User: Which surface of the target does this minibinder cover? The target is UPF0201 protein DRO33_05315, from an unclassified Candidatus Bathyarchaeota.

Target: MGRARKGGALREVEDLVATPVNPTEDPDKVRRAVENVLFGAEYELRSAGVGQVLVARARGLDALSKLRALIRMERISDAFRAALMSGVEGDRIVFYLNKQAAYVRHLSLSEPSGESPLGPIRFEVRCDDPKALIDWLAPRTV

Starting binder: SRIERLMREFLRLAREYNRERAREGGGSERMRRKKRLIKEIERLSAKYIFGEEDERILDEIERLIRELRR

Folding the sequences together gives this model.
């Protein structure tokens, strides 16, 4: 079954998402920013120095459905694809989103170094076939 | 809402800056000025969104957006 073969390869998708929650920030609002780009996650708030880190874990392609929809709606598939490809590290894809943009349901890619003053949302997406996942998430528009 | 409108305009300008930087690099004084404005708008927007919703912060964001547009 064609869908089962492709779906099977991408059924082992695991998402680890992390973003700082600084002392001046409302953790519920930070969680809402992550919820706008990640579906069905389990959340944990961990202490980290003087602040906290919000950690979100999700499985499957459905977890990335909100992100995929935003990439399509904002017509940034080619630019987002390039960022995803550059973030491939073995069996995982690492990329960063601007936290404020996510809160207002828009996508803005952030620098890997976390140049945002309050830190970005870091995605680590693990799967057996990163290129197939990228093709699904941010297809070429030509 | 006012913050959503301001963020949409800001993100449009930030994308334009990224395209300009890709074409010509970020070394010119004009590009360094734009980068500083973008960083400050990011800081203030995070302060408003994730902290206290002080209307004076929105006034400052709007002023900085006008400067970035120039």
């Amino acid at each position: 079954m064609g869908r089962a073969r492709k779906g099977g390869a991408l059924r082992e998708v695991e998402d680890l998402v992390a973003t700082p929650v600084n002392p001046t920030e409302d953790p519920d609002k930070v969680r809402r920013a992550v919820e706008n780009v990640l579906f069905g996650a389990e959340y944990e708030l961990r202490s980290a120095g003087v602040g906290q880190v919000l950690v979100a874990r999700a499985r499957g392609l459905d977890a990335l459905s909100k992100l995929r929809a935003l990439i399509r709606m904002e017509r940034i598939s080619d630019a987002f694809r390039a960022a995803l490809m550059s973030g491939v590290e073995g069996d995982r894809i690492v990329f960063y989103l601007n936290k404020q943009a996510a809160y207002v349901r828009h996508l803005s890619l952030s620098e890997p170094s976390g140049e945002s003053p309050l830190g970005p949302i870091r995605f680590e997406v693990r799967c057996d076939d990163p290129k197939a996942l990228i093709d699904w998430l941010a297809p070429r528009t030509v | 809402s006012r913050i959503e409108r301001l963020m949409r305009e800001f993100l449009r300008l930030a994308r334009e800056y990224n395209r300009e930087r890709a074409r010509e690099g970020g070394g010119s004084e004009r590009m360094r000025r734009k980068k500083r404005l973008i960083k400050e708008i990011e800081r203030l927007s995070a302060k408003y969104i994730f902290g206290e919703e002080d209307e004076r912060i929105l006034d400052e964001i709007e002023r900085l957006i006008r400067e970035l547009r120039r």

Expert: It covers a helical patch, including target K29, Q100, Y103 and V104, and the neighboring loops carrying E25, H106 and E115. The 70-residue binder meets this surface mainly with its first two helices. All structures and binding outcomes here are computed, not measured.

User: In binder helix 2, R43 has no steady target contact, while I49 rests against target Q100 and Y103 and makes a backbone hydrogen bond to K29. Does the R43N+I49M mutant gain or lose affinity?

Expert: It is predicted to lose affinity, so the starting design remains the current lead. No reliable bound arrangement emerges. Methionine may fit less well than the branched isoleucine, but either mutation could be responsible.

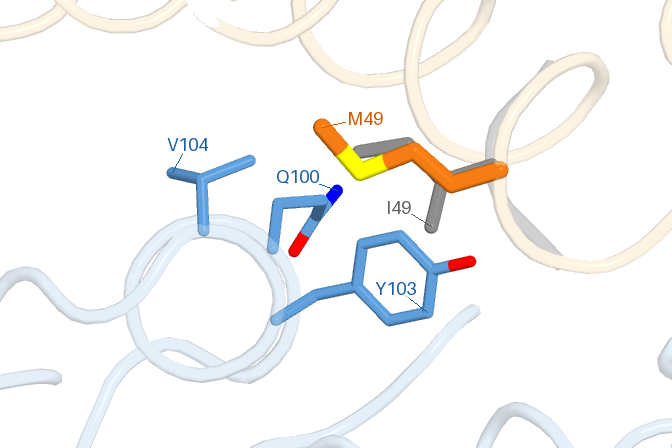
I49M beside target Q100, Y103 and V104, with the old side chain gray, the new one orange and target residues blue. Each close-up shows one of several predicted models, with close polar atoms joined by dashes; a bond that most other predictions lack is treated as absent in the text.

User: R43K changes only that unengaged arginine. How would you describe its impact on binding?

Expert: Negligible, the prediction says, and it is not kept. The lysine just grazes target P117. Exchanging one flexible, positive side chain for another probably offers this loop little new.

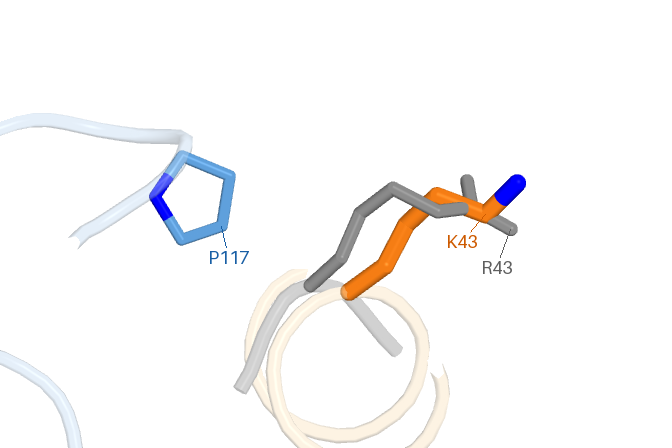
R43K near target P117.

User: Binder E42, also in helix 2, makes a backbone hydrogen bond to target Q100. I only have budget for mutants that improve binding. Does E42N qualify?

Expert: It qualifies; predicted binding rises sharply, and this becomes the current lead. N42 keeps the backbone bond, adds side-chain hydrogen bonds to target N98 and Q100, and lies against E115. The bonds may help, but so may removing a negative charge beside that target glutamate.

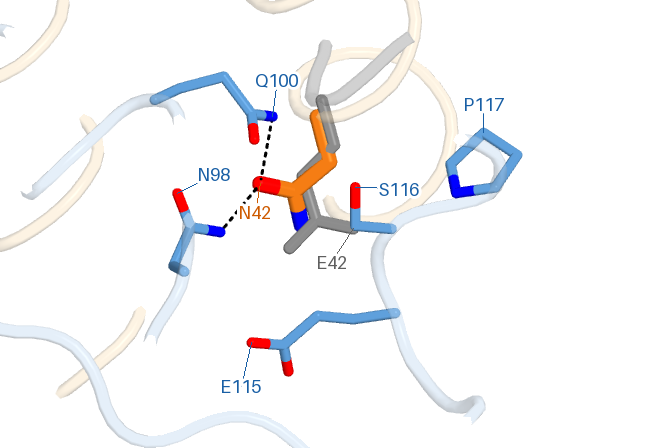
E42N among target N98, Q100, E115, S116 and P117.

User: In this lead, R8 in helix 1 brushes target H106, and R43 now leans on target P117. Does R8E+R43Y still hold onto the target as well?

Expert: Yes, and it is expected to hold better, so both mutations carry forward. E8 hydrogen-bonds to target H106 and sits against it, while Y43 covers target P117 and L118. Binder N42 stops packing against E115. An aromatic ring plausibly suits the nonpolar proline and leucine, though this pairing cannot apportion the credit.

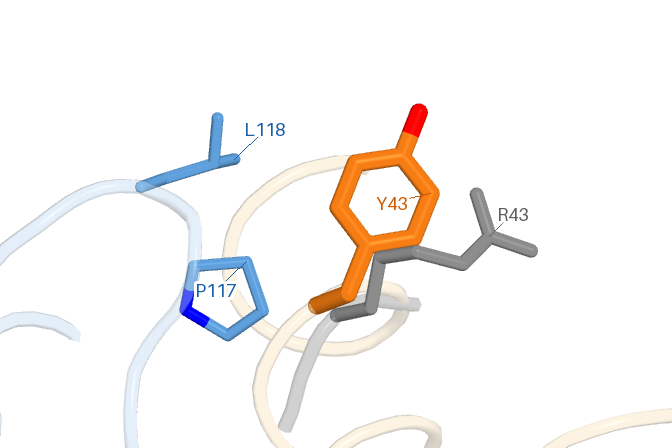
R43Y with target P117 and L118.

User: Binder N42 now hydrogen-bonds to target N98, Q100 and the backbone of E115. If I drop N42F from the panel, would I miss a better binder?

Expert: No, it is predicted to bind about the same, and N42 stays. Phenylalanine keeps the backbone bond to target Q100 and presses against N98, Q100, E115 and S116, while binder S45 settles against Q100. Packing may compensate for the lost side-chain bonds. Both residues are neutral, which suggests that shedding glutamate's charge matters here.

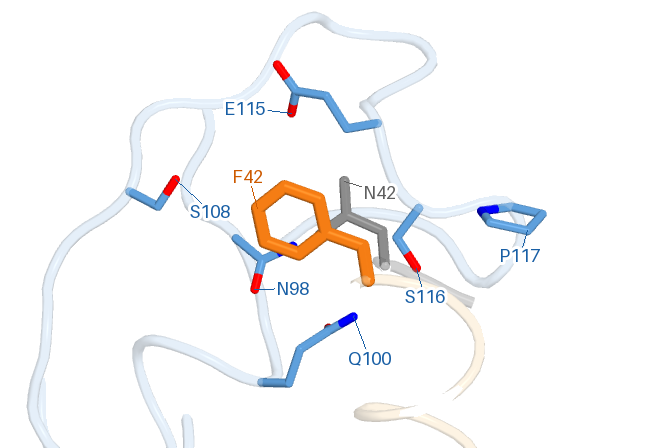
N42F among target N98, Q100, E115 and S116.

User: In binder helix 1, E4 skims target V104, and M7 nestles against Q100, A101 and V104. Would E4Q+M7P hurt how the binder sticks?

Expert: Yes, it's predicted to hurt badly, so the lead is unchanged. The mutant cannot be placed on the target with confidence. Proline lacks the backbone NH that a helix needs and would remove methionine's long nonpolar side chain. That makes M7P the likelier cause, although it is not tested alone.

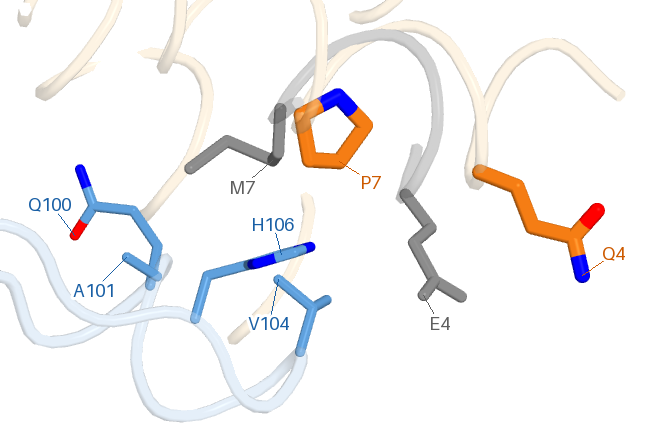
E4Q+M7P near target Q100, A101, V104 and H106.

User: Further along helix 1, A14 makes no lasting contact with the target. Tell me whether A14K gains or loses affinity.

Expert: It gains a great deal of predicted affinity and becomes the current lead. K14 forms a salt bridge with target E115 and hydrogen-bonds to S108 and the backbone of L109. Elsewhere, binder R21 pairs with target E111 and binder N42 meets S116, while binder R15 loses its links to target E74 and the L107 backbone. Lysine seems to span a gap that alanine cannot, bringing positive charge to an acidic loop.

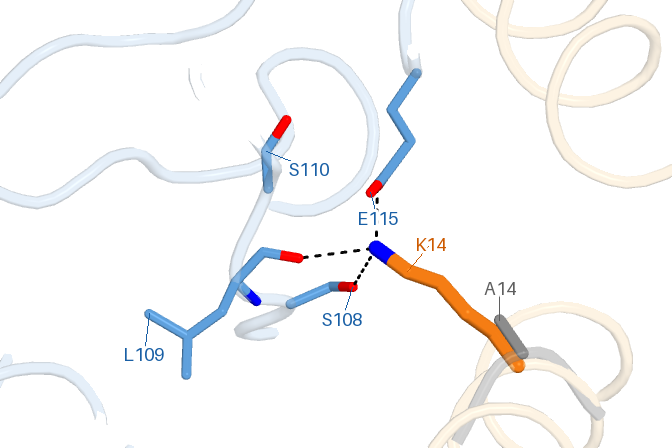
A14K with target S108, L109, S110 and E115.

User: Binder E4 now rests on target V104. What impact does E4L have on binding?

Expert: Most likely a negligible one, by the prediction, so E4 stays. Leucine touches the same valine. A nonpolar partner might seem preferable, but glutamate's own carbon stem may already supply what this contact offers.

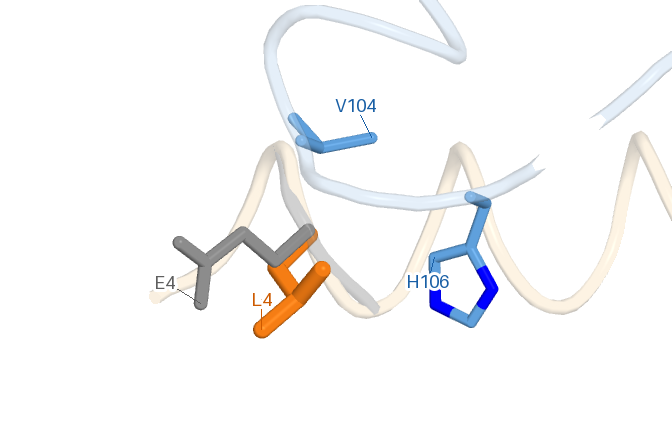
E4L near target V104 and H106.

User: E4Y puts a ring at that same contact with target V104. Does it earn a place in a budget reserved for improvements?

Expert: It doesn't; computed binding is flat, and the lead stands. Tyrosine also lies on V104 and finds no new partner, suggesting that this position is tolerant but has little to add.

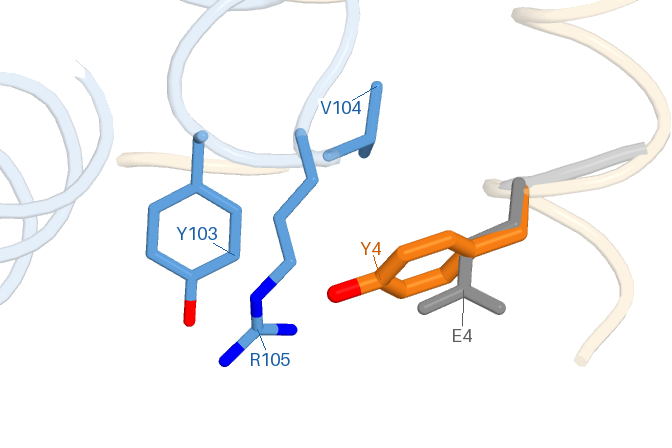
E4Y near target Y103, V104 and R105.

User: S45 in binder helix 2 hydrogen-bonds to target Q100. Does the S45A mutant hold on as well as the current lead?

Expert: Yes, just as well in the modelling, and serine is retained. Alanine gives up the hydrogen bond but sits against Q100. The bond may be worth little, since both partners could otherwise bond to water.

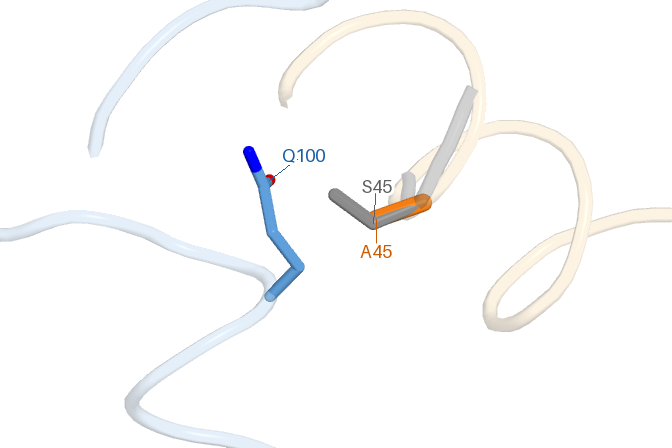
S45A beside target Q100.

User: Binder Y43 lies across target P117 and L118. Would leaving Y43E off the panel mean missing a better binder?

Expert: No, drop it; predicted binding declines. Glutamate keeps P117 but loses L118. Binder S45 and A46 gain packing against target Q100, while binder M7 parts from A101. A charged group probably suits this nonpolar patch less than a ring does, which supports keeping tyrosine.

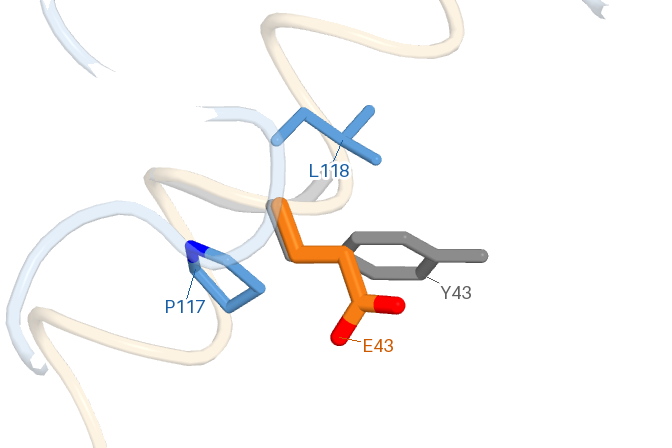
Y43E with target P117 and L118.

User: Binder E8 touches and hydrogen-bonds to target H106, and A46 in helix 2 sits against target L118. Would E8R+A46R hurt binding?

Expert: Yes, it's expected to hurt severely, and neither mutation is kept. R8 only brushes H106. R46 contacts target E25, Q100 and L118, even forming a salt bridge with E25. However, binder M7 loses target A101, K14 loses its bond to the L109 backbone, and binder K39 loses P117. A bulky residue in alanine's place may nudge the whole interface out of position, though E8R could share the blame.

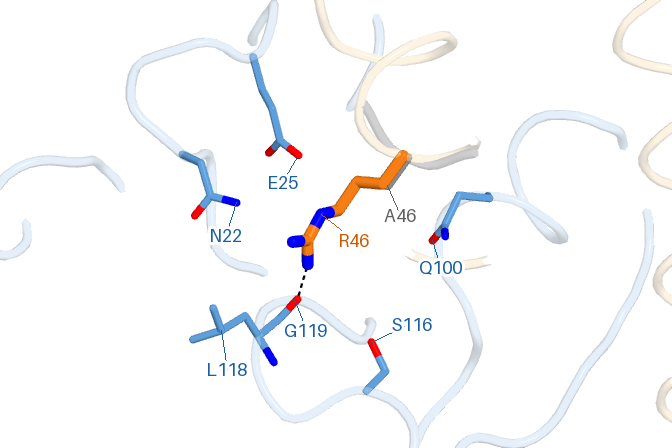
A46R among target E25, Q100, S116 and L118.

User: E8Y changes only that glutamate bonded to target H106. Does this mutant gain or lose affinity?

Expert: Neither; predicted affinity is essentially unchanged, and E8 remains. Tyrosine makes only glancing contact with H106, so the hydrogen bond appears dispensable.

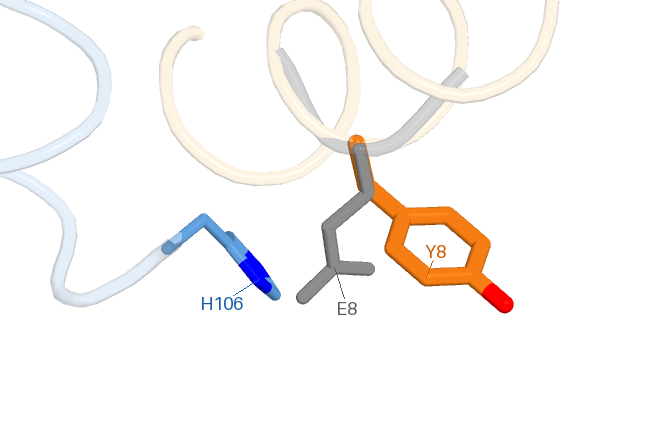
E8Y beside target H106.

User: Binder S45 bonds to target Q100. Binder F50, in helix 2, is surrounded by target E25, K29, V30, A33, K99, Q100 and Y103, and its backbone bonds to that of D26. How would you describe the impact of S45N+F50V?

Expert: Strongly negative, according to the prediction, so the lead holds. There is no trustworthy bound structure to inspect. Valine is probably too short to fill the ring's pocket, but asparagine at 45 might also interfere, and their effects cannot be separated.

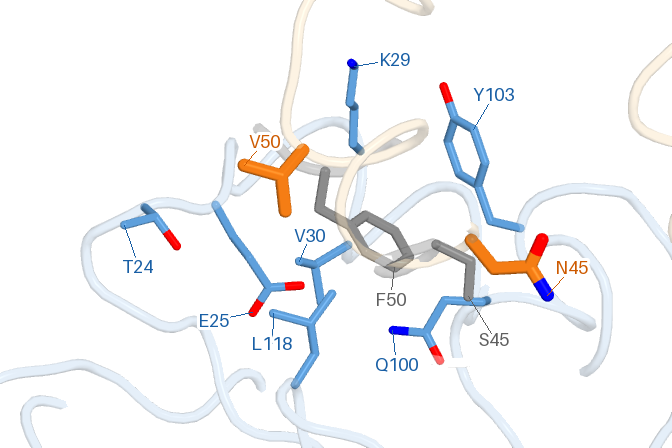
S45N+F50V among target E25, K29, V30, Q100 and Y103.

User: Binder K14 pairs with target E115 and bonds to S108 and the L109 backbone. If I only pay for improved binding, does K14W qualify?

Expert: It doesn't; modelled binding goes down, and lysine stays. Tryptophan leans on E115 without the salt bridge or hydrogen bonds. Binder R15 regains its links to target E74 and L107, and binder N42 packs against E115, while M7 loses target A101. Those gains apparently cannot replace lysine's charged tip.

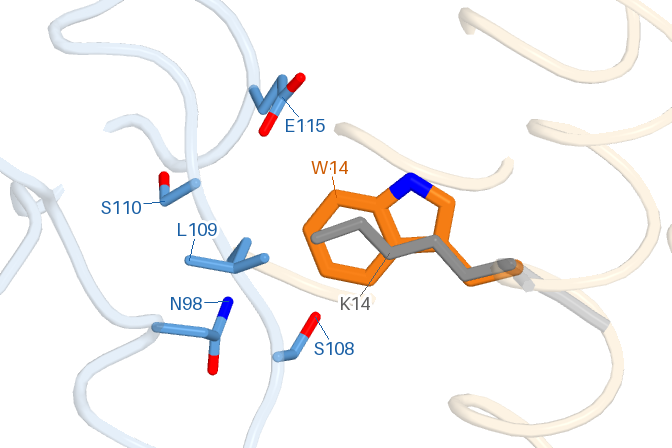
K14W with target S108, L109, S110 and E115.

User: Neither N18 in binder helix 1 nor R66 in helix 3 steadily touches the target. Does N18D+R66E still hold on as well as before?

Expert: Yes, about as well in the prediction, and it is not adopted. E66 stays out of contact, while D18 lies near the like charge of target E115. Binder K14 loses its bond to target S108, and binder R15 gains a salt bridge with E74. These shifts may offset each other, but the contacts do not settle it.

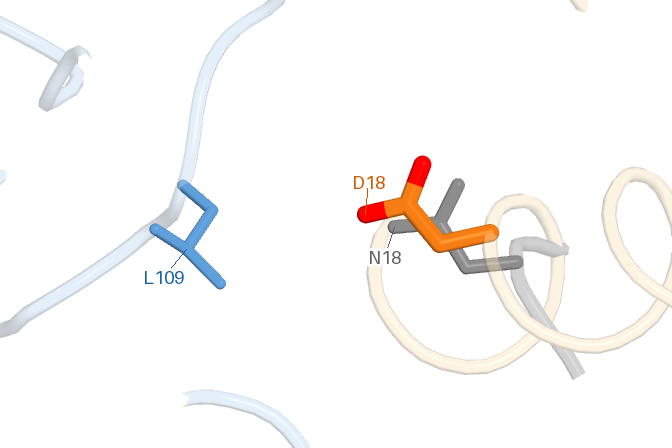
N18D near target L109.

User: Which design comes out best overall?

Expert: The one carrying R8E+A14K+E42N+R43Y. It is predicted to bind far better than the start, with a confidently modelled interface.

Final binder: SRIERLMEEFLRLKREYNRERAREGGGSERMRRKKRLIKEINYLSAKYIFGEEDERILDEIERLIRELRR

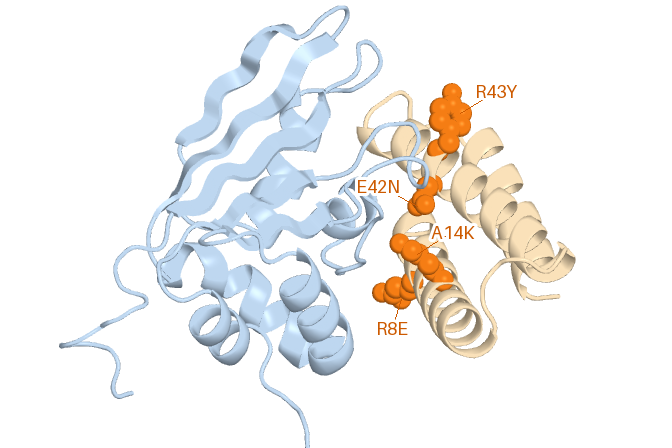
The whole final complex, with the target pale blue, the binder pale orange and the side chains of R8E+A14K+E42N+R43Y as orange spheres.

User: What does this target want from a binder?

Expert: The predictions favor matching the target loop from S108 to L118. That means lysine at binder position 14 to reach target E115, a neutral residue such as asparagine or phenylalanine at 42, and tyrosine at 43 over target P117 and L118.

They also favor keeping the binder's nonpolar M7, I49 and F50 against the helical patch and a small residue at 46, though that evidence comes from paired mutations. Binder positions 4, 8 and 45 accept the single substitutions tried. The things to avoid are negative charge at 42 or 43, alanine or tryptophan in place of K14, and probably proline within helix 1, a bulky residue at 46 or a small one at 50.